Nanobody variants against TsaE

The target is TsaE from Bacillota, a protein involved in making the tRNA modification threonylcarbamoyladenosine.

Target sequence: MKKYISKSMEDTKNLGEKLGKLLKKGDIVLLYGDLGSGKTVFAKGIGKGLGIEGEVTSPTFTLVNEHHGREKFYHFDLYRIDDYAELYEIGYEEYFYNEAVCAVEWPERLGPLIPKERLEVLIEKGEEEDLRIITLNAFGKRYEELLKEMD

Starting nanobody (VHH): QVQLQESGGGLVQPGGSLRLSCAASGFTYETIGQSWVRQAPGEGREWVSAIRQKNDATYYADSVKGRFTIARDNVKNTLYLLMDSLKSDDTAVYYCARLVRDKEQRTLIRIWGQGTQVTVSS

Structure prediction before any mutation:
Amino acid sequence: MKKYISKSMEDTKNLGEKLGKLLKKGDIVLLYGDLGSGKTVFAKGIGKGLGIEGEVTSPTFTLVNEHHGREKFYHFDLYRIDDYAELYEIGYEEYFYNEAVCAVEWPERLGPLIPKERLEVLIEKGEEEDLRIITLNAFGKRYEELLKEMD
Amino acid sequence: QVQLQESGGGLVQPGGSLRLSCAASGFTYETIGQSWVRQAPGEGREWVSAIRQKNDATYYADSVKGRFTIARDNVKNTLYLLMDSLKSDDTAVYYCARLVRDKEQRTLIRIWGQGTQVTVSS
Repeated sequence: MKKYISKSMEDTKNLGEKLGKLLKKGDIVLLYGDLGSGKTVFAKGIGKGLGIEGEVTSPTFTLVNEHHGREKFYHFDLYRIDDYAELYEIGYEEYFYNEAVCAVEWPERLGPLIPKERLEVLIEKGEEEDLRIITLNAFGKRYEELLKEMD
Repeated sequence: QVQLQESGGGLVQPGGSLRLSCAASGFTYETIGQSWVRQAPGEGREWVSAIRQKNDATYYADSVKGRFTIARDNVKNTLYLLMDSLKSDDTAVYYCARLVRDKEQRTLIRIWGQGTQVTVSS
């Protein structure tokens, strides 16, 4: 587990970028936090760290955005998913387990489909307006090693 | 613009059968998958069944396995839900939904139908 203090949207994005530079195909990052906590800002950082030239934005009424950088990058926003079973119709396994980097906003909507090996990022609002406490938890050996490299 | 319209709902006695249809028009997106979702009065939406476009794999909620069958007709661009052995618990508005790829924006979006009422009552 590693904990970080972010004092601005730029700090949050820079941390995402640092992580993105270390991500490899097959890595799955779950982004937890309330509405407005900075999940999309963090995902934009991941994209920048992967060398993605275009804008990484939260999709309006979309489920998955596809980007291409150093690796193929899938950005999920599951906010509007009513039932995790809806992910079967997209073949979510072809995204999670097929040599791409995945970042998932609102991963609570995965229910029993949550990958056993993953990196969890929790973004919590602090006592001040722009303050965020960002906690990274590793599940699996790959992600434990990844966290050691975050320094 | 893809538009989805359900039909085939109605009032049926327990143990009865219905076939729901979902006709698609204005098809301009690549279809990735199709599904049926229902909503009983005062409840949230409940996923019922899905079919993947790529390989026609079918999926069912436990509550409907063995009683409901999802199928599609590519020529008519129509999705079906064959409902057998209906129970009062199946009473709901049934919506079809289609997951499509917007190749221009490289996104997946979900398009919903208007819904059709199914009422199972003696």

The site includes a target strand, Leu63 to Glu66, and a helical region where the target's acidic Glu86, Glu89 and Glu94 lie among Tyr88, Ile90 and Tyr95. Numbering is sequential along each chain and follows no antibody scheme. Residues belong to the binder unless assigned to the target. All structures and outcomes here are computed, and none comes from a measurement.

1. Problem: Give a verdict on L99I: is predicted binding tighter, looser or the same? Solution: Tighter. In CDR3, Leu99 rests against target Glu89, while Ile99 also reaches target Ile90, suggesting that branching nearer the backbone fits better. Elsewhere, Leu108 gains contact with target Ile90, though Arg110 loses its salt bridge to target Glu89. This candidate becomes the running best.

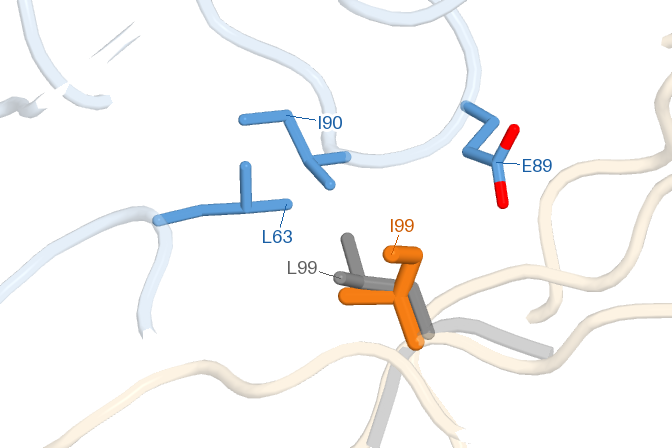
L99I is shown with the old side chain gray, the new one orange, and target Leu63, Glu89 and Ile90 blue. Only one of the repeated predictions is pictured each time, with dashes for its possible hydrogen bonds; the discussion ignores those that don't recur across predictions.

2. Problem: Does Y59R leave predicted binding unchanged? Solution: Yes, roughly. Tyrosine and arginine at this CDR2 position both lie against target Tyr88, so arginine's long side chain may stand in for the ring. The change is not kept.

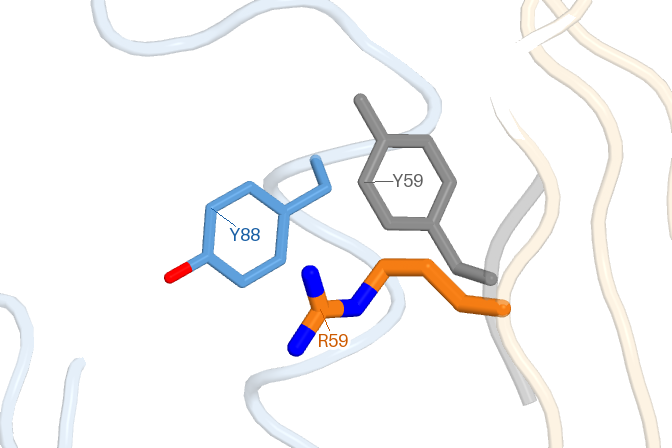
Y59R is shown beside target Tyr88.

3. Problem: Is the candidate with R101Y and L108I a predicted improvement over the running best? Solution: Yes, an improvement. In CDR3, Arg101 only grazes target Glu66 and Tyr95, whereas Tyr101 meets that glutamate and hydrogen-bonds to it. Ile108 keeps the backbone hydrogen bonds to target Leu63 and Val64, and trades contact with target Ile90 for Leu63 and Tyr95. Either change could be responsible, and both carry forward.

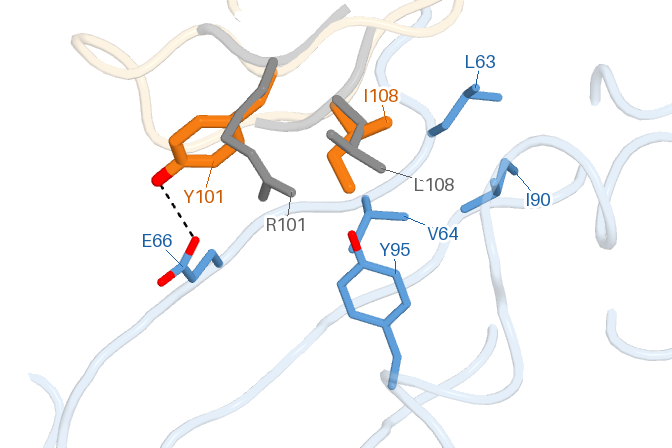
L108I and R101Y are shown with target Leu63, Val64, Glu66, Ile90 and Tyr95.

4. Problem: Does the candidate with R52F, R106Y and I108F retain less predicted affinity than the running best? Solution: Yes, far less. Beforehand, Arg52 in CDR2 pairs with target Glu94, while Arg106 and Ile108 in CDR3 line the target strand. No reliable bound arrangement emerges, so the new contacts are unknown. Lost charge or aromatic bulk may be to blame, and all three changes are dropped.

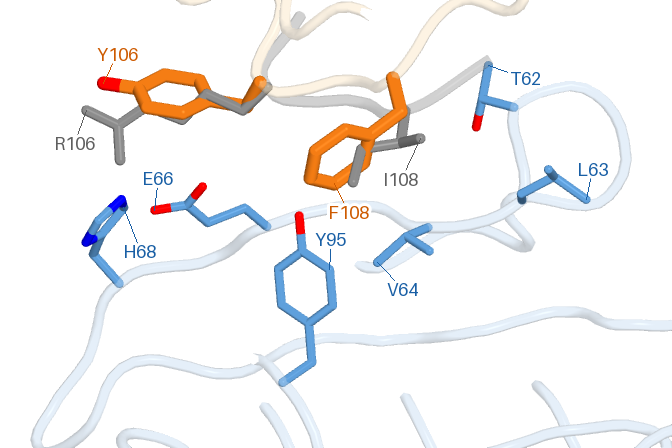
I108F and R106Y are shown with target Leu63, Val64, Glu66, His68 and Tyr95.

5. Problem: With S35K, is modelled binding tighter, looser or the same? Solution: Looser. Ser35 in CDR1 hydrogen-bonds to target Glu89. Lysine forms salt bridges with target Glu86 and Glu89, but the binder shifts, and Ala50 and Arg52 lose contact with target Glu89. The longer side chain probably lacks room, despite its complementary charge. Ser35 stays.

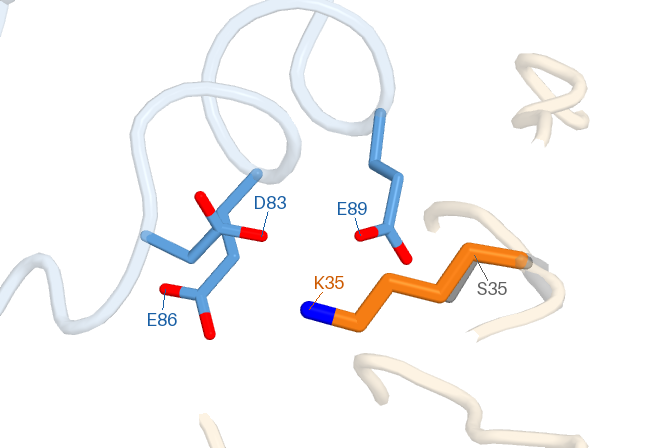
S35K is shown near target Asp83, Glu86 and Glu89, with the old binder laid onto the new pose.

6. Problem: Do G33S, Q34E and I109S together leave predicted binding unchanged? Solution: No, it goes up. In CDR1, Gly33 hardly reaches target Glu89, whereas Ser33 sits against it and supplies a hydrogen bond. Position 34 loses its faint contact with that glutamate, and position 109 in CDR3 still only brushes the target. Framework Trp47 gains a hydrogen bond to target Glu89 as Ser35 loses one. No single change can take the credit, and all three carry forward.

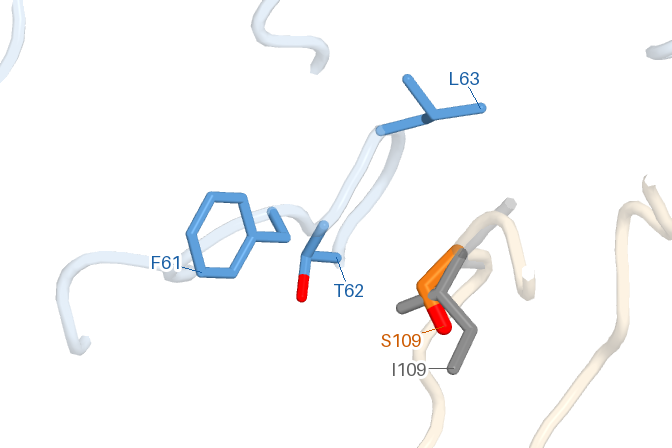
I109S is shown with target Phe61, Thr62 and Leu63.

7. Problem: Is the candidate with S33N, R52K and T107Y expected to improve on the running best? Solution: No, it is a large predicted step backward. In the running best, Ser33 bonds to target Glu89, Arg52 pairs with target Glu94, and Thr107 in CDR3 touches target Thr62. The candidate cannot be placed on the target with confidence, so the cause remains unclear. None of the changes is kept.

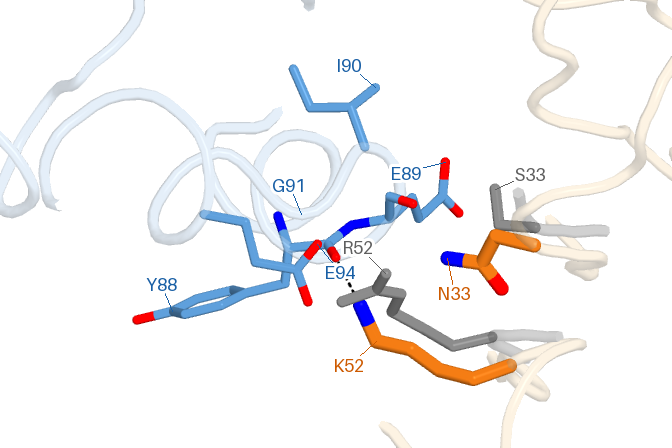
R52K and S33N are shown with target Tyr88, Glu89, Ile90, Gly91 and Glu94.

8. Problem: Does the I108E candidate retain less computed affinity than the running best? Solution: Yes, it retains less. Glu108 preserves the backbone pairing but replaces nonpolar contact with target Tyr95 by a hydrogen bond. Arg106 also loses its hydrogen bond to target His68. A charge is probably costly beside the hydrophobic target Val64, on an already acidic surface. Ile108 stays.

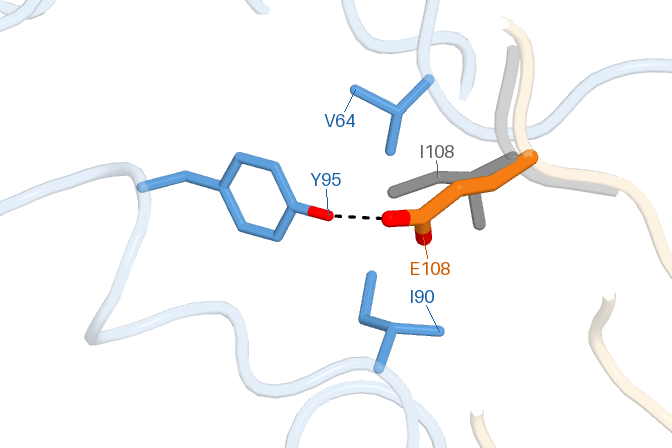
I108E is shown with target Val64, Ile90 and Tyr95.

9. Problem: Give a verdict on Y59R in the current running best: tighter, looser or the same predicted binding? Solution: Tighter. Arg59, like the tyrosine, leans on target Tyr88. Elsewhere, Ser35 regains its hydrogen bond to target Glu89, and Ile99 loses contact with target Leu63. The same change is neutral in candidate 2, so its value may depend on the surrounding sequence, though the contacts do not settle why. It carries forward.

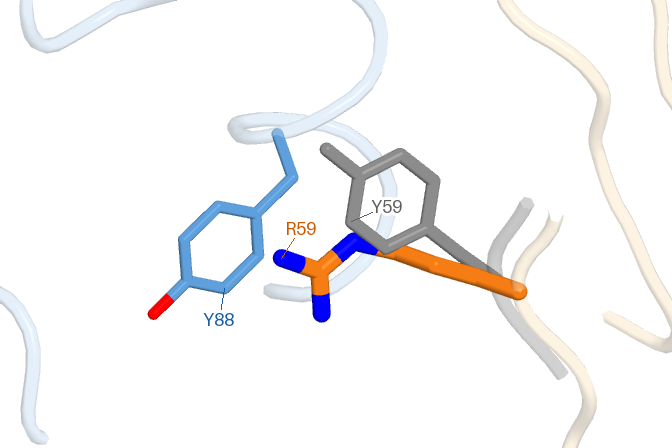
Y59R is shown next to target Tyr88.

10. Problem: Does R106M leave modelled binding unchanged? Solution: Yes, essentially. Methionine loses arginine's hydrogen bond to target His68, but still lies against target Glu66 and His68 and keeps the backbone bond to that glutamate. Backbone pairing and packing seem to matter more here than charge. Arg106 stays.

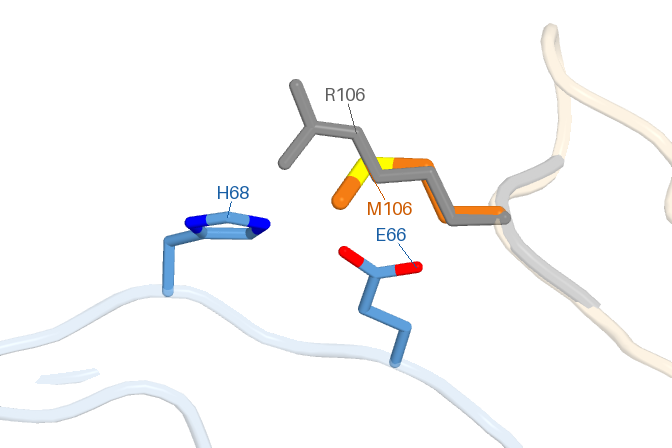
R106M is shown with target Glu66 and His68.

11. Problem: Is the R110Y candidate a predicted improvement over the running best? Solution: No, it is a large step backward. Arg110 in CDR3 forms a salt bridge with target Glu86. Tyrosine offers that residue a neutral hydrogen bond and touches target Leu63, which apparently cannot make up for the lost charge pair. Arg110 stays.

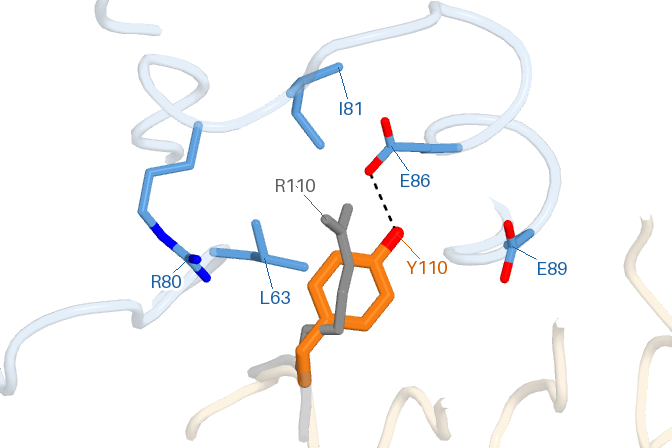
R110Y is shown with target Leu63, Arg80, Ile81, Glu86 and Glu89.

12. Problem: Does the candidate with S35R, A50V and I99W retain less predicted affinity than the running best? Solution: Yes, much less. Arg35 replaces serine's hydrogen bond with salt bridges to target Glu86 and Glu89, and Val50 in CDR2 touches target Glu89 as alanine does. Trp99 keeps contact with target Ile90 but leaves target Glu89 for Leu63, Ile81 and Glu86. Meanwhile, Trp47 loses its contacts with target Asp83, Ala85 and Glu89. The combined bulk may disturb the fit, and all three changes are dropped.

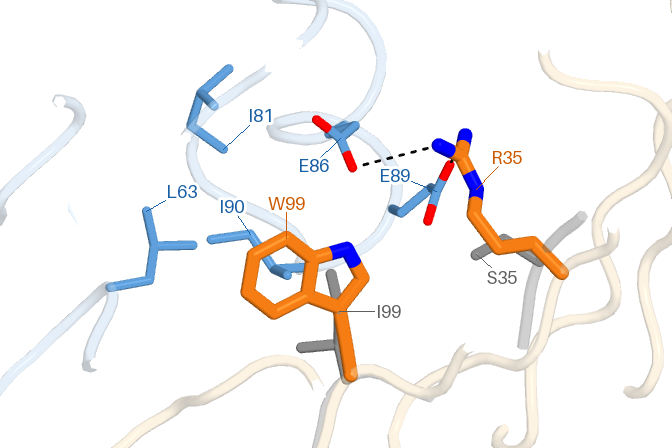
I99W and S35R are shown with target Leu63, Ile81, Glu86, Glu89 and Ile90.

13. Problem: With K54N, is computed binding tighter, looser or the same? Solution: About the same. Lys54 in CDR2 forms a salt bridge with target Glu94, while asparagine makes no lasting contact. The bridge may be dispensable because Arg52 pairs with the same glutamate. Lys54 stays.

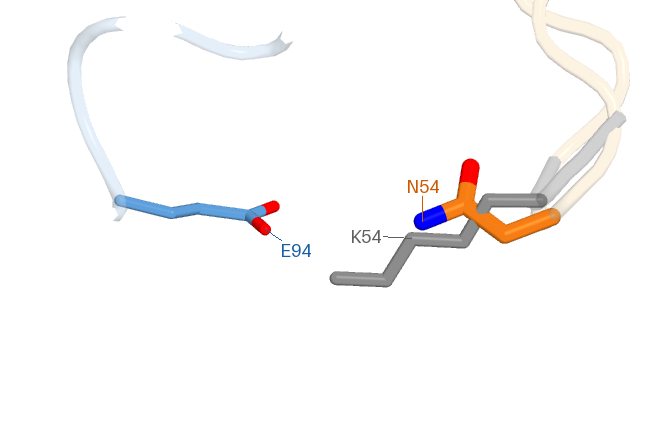
K54N is shown with target Glu94.

14. Problem: Does Y101W leave predicted binding unchanged? Solution: Yes, about unchanged. Tyrosine hydrogen-bonds to target Glu66, whereas tryptophan rests against it. The broader ring may compensate for the missing bond. Tyr101 stays.

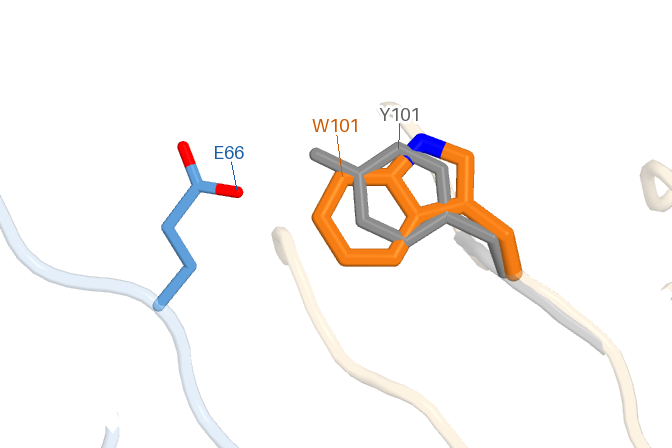
Y101W is shown with target Glu66.

15. Problem: Is the S35W candidate expected to bind better than the running best? Solution: No, it is predicted to bind far worse. Tryptophan exchanges serine's hydrogen bond for contact with target Glu86, Glu89 and Ile90. Although Arg59 gains a salt bridge to target Glu89, Trp47 loses its hydrogen bond to that residue and the bond from Ser33 moves to its backbone. As with lysine and arginine, size is the likely trouble. Ser35 stays.

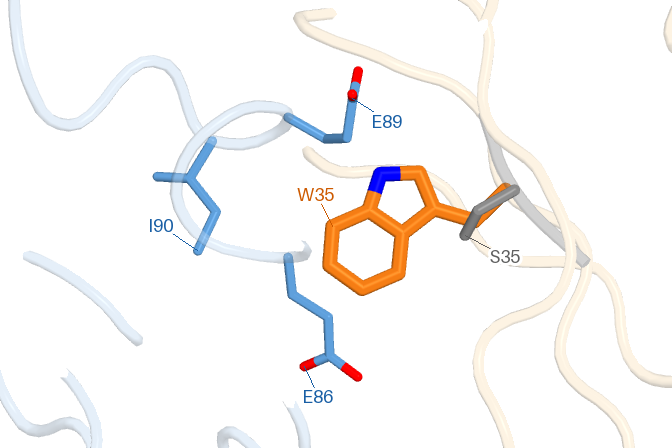
S35W is shown with target Glu86, Glu89 and Ile90.

The overall best is candidate 9, which carries G33S, Q34E, Y59R, L99I, R101Y, L108I and I109S. It is predicted to bind far better than the start, and its interface is modelled with confidence.

Final sequence: QVQLQESGGGLVQPGGSLRLSCAASGFTYETISESWVRQAPGEGREWVSAIRQKNDATRYADSVKGRFTIARDNVKNTLYLLMDSLKSDDTAVYYCARIVYDKEQRTISRIWGQGTQVTVSS

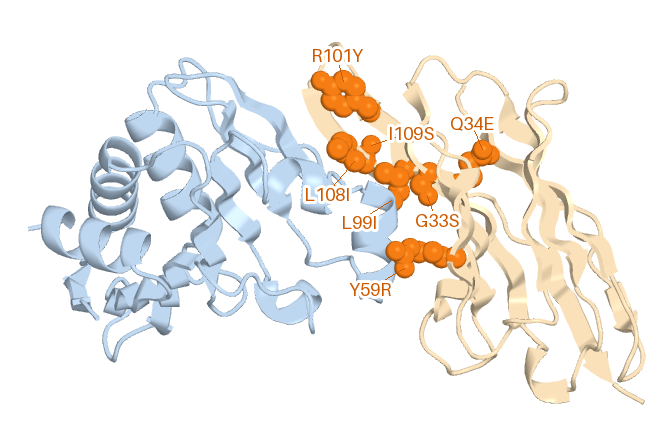
The whole final complex is shown with the target pale blue, the binder pale orange, and side chains that differ from the start as orange spheres.

The predictions favor a binder that surrounds target Glu89 with hydrogen bonds from Ser33, Ser35 and Trp47, and sets Ile99 against target Glu89 and Ile90. They favor positive charge in particular places, most clearly Arg110 opposite target Glu86. Arg59 beside target Tyr88 helps in one sequence context, while Lys54 appears replaceable. Arg52 opposite target Glu94 seems worth keeping, although it is only changed in combination.

Along the target strand, the favored designs pair backbone to backbone through positions 106 and 108, with hydrophobic isoleucine at 108. Arginine or methionine serves at 106, and tyrosine or tryptophan at 101. The predictions disfavor a long or bulky side chain at 35, an acidic one at 108, and loss of the salt bridge at 110, even when the replacement makes new contacts.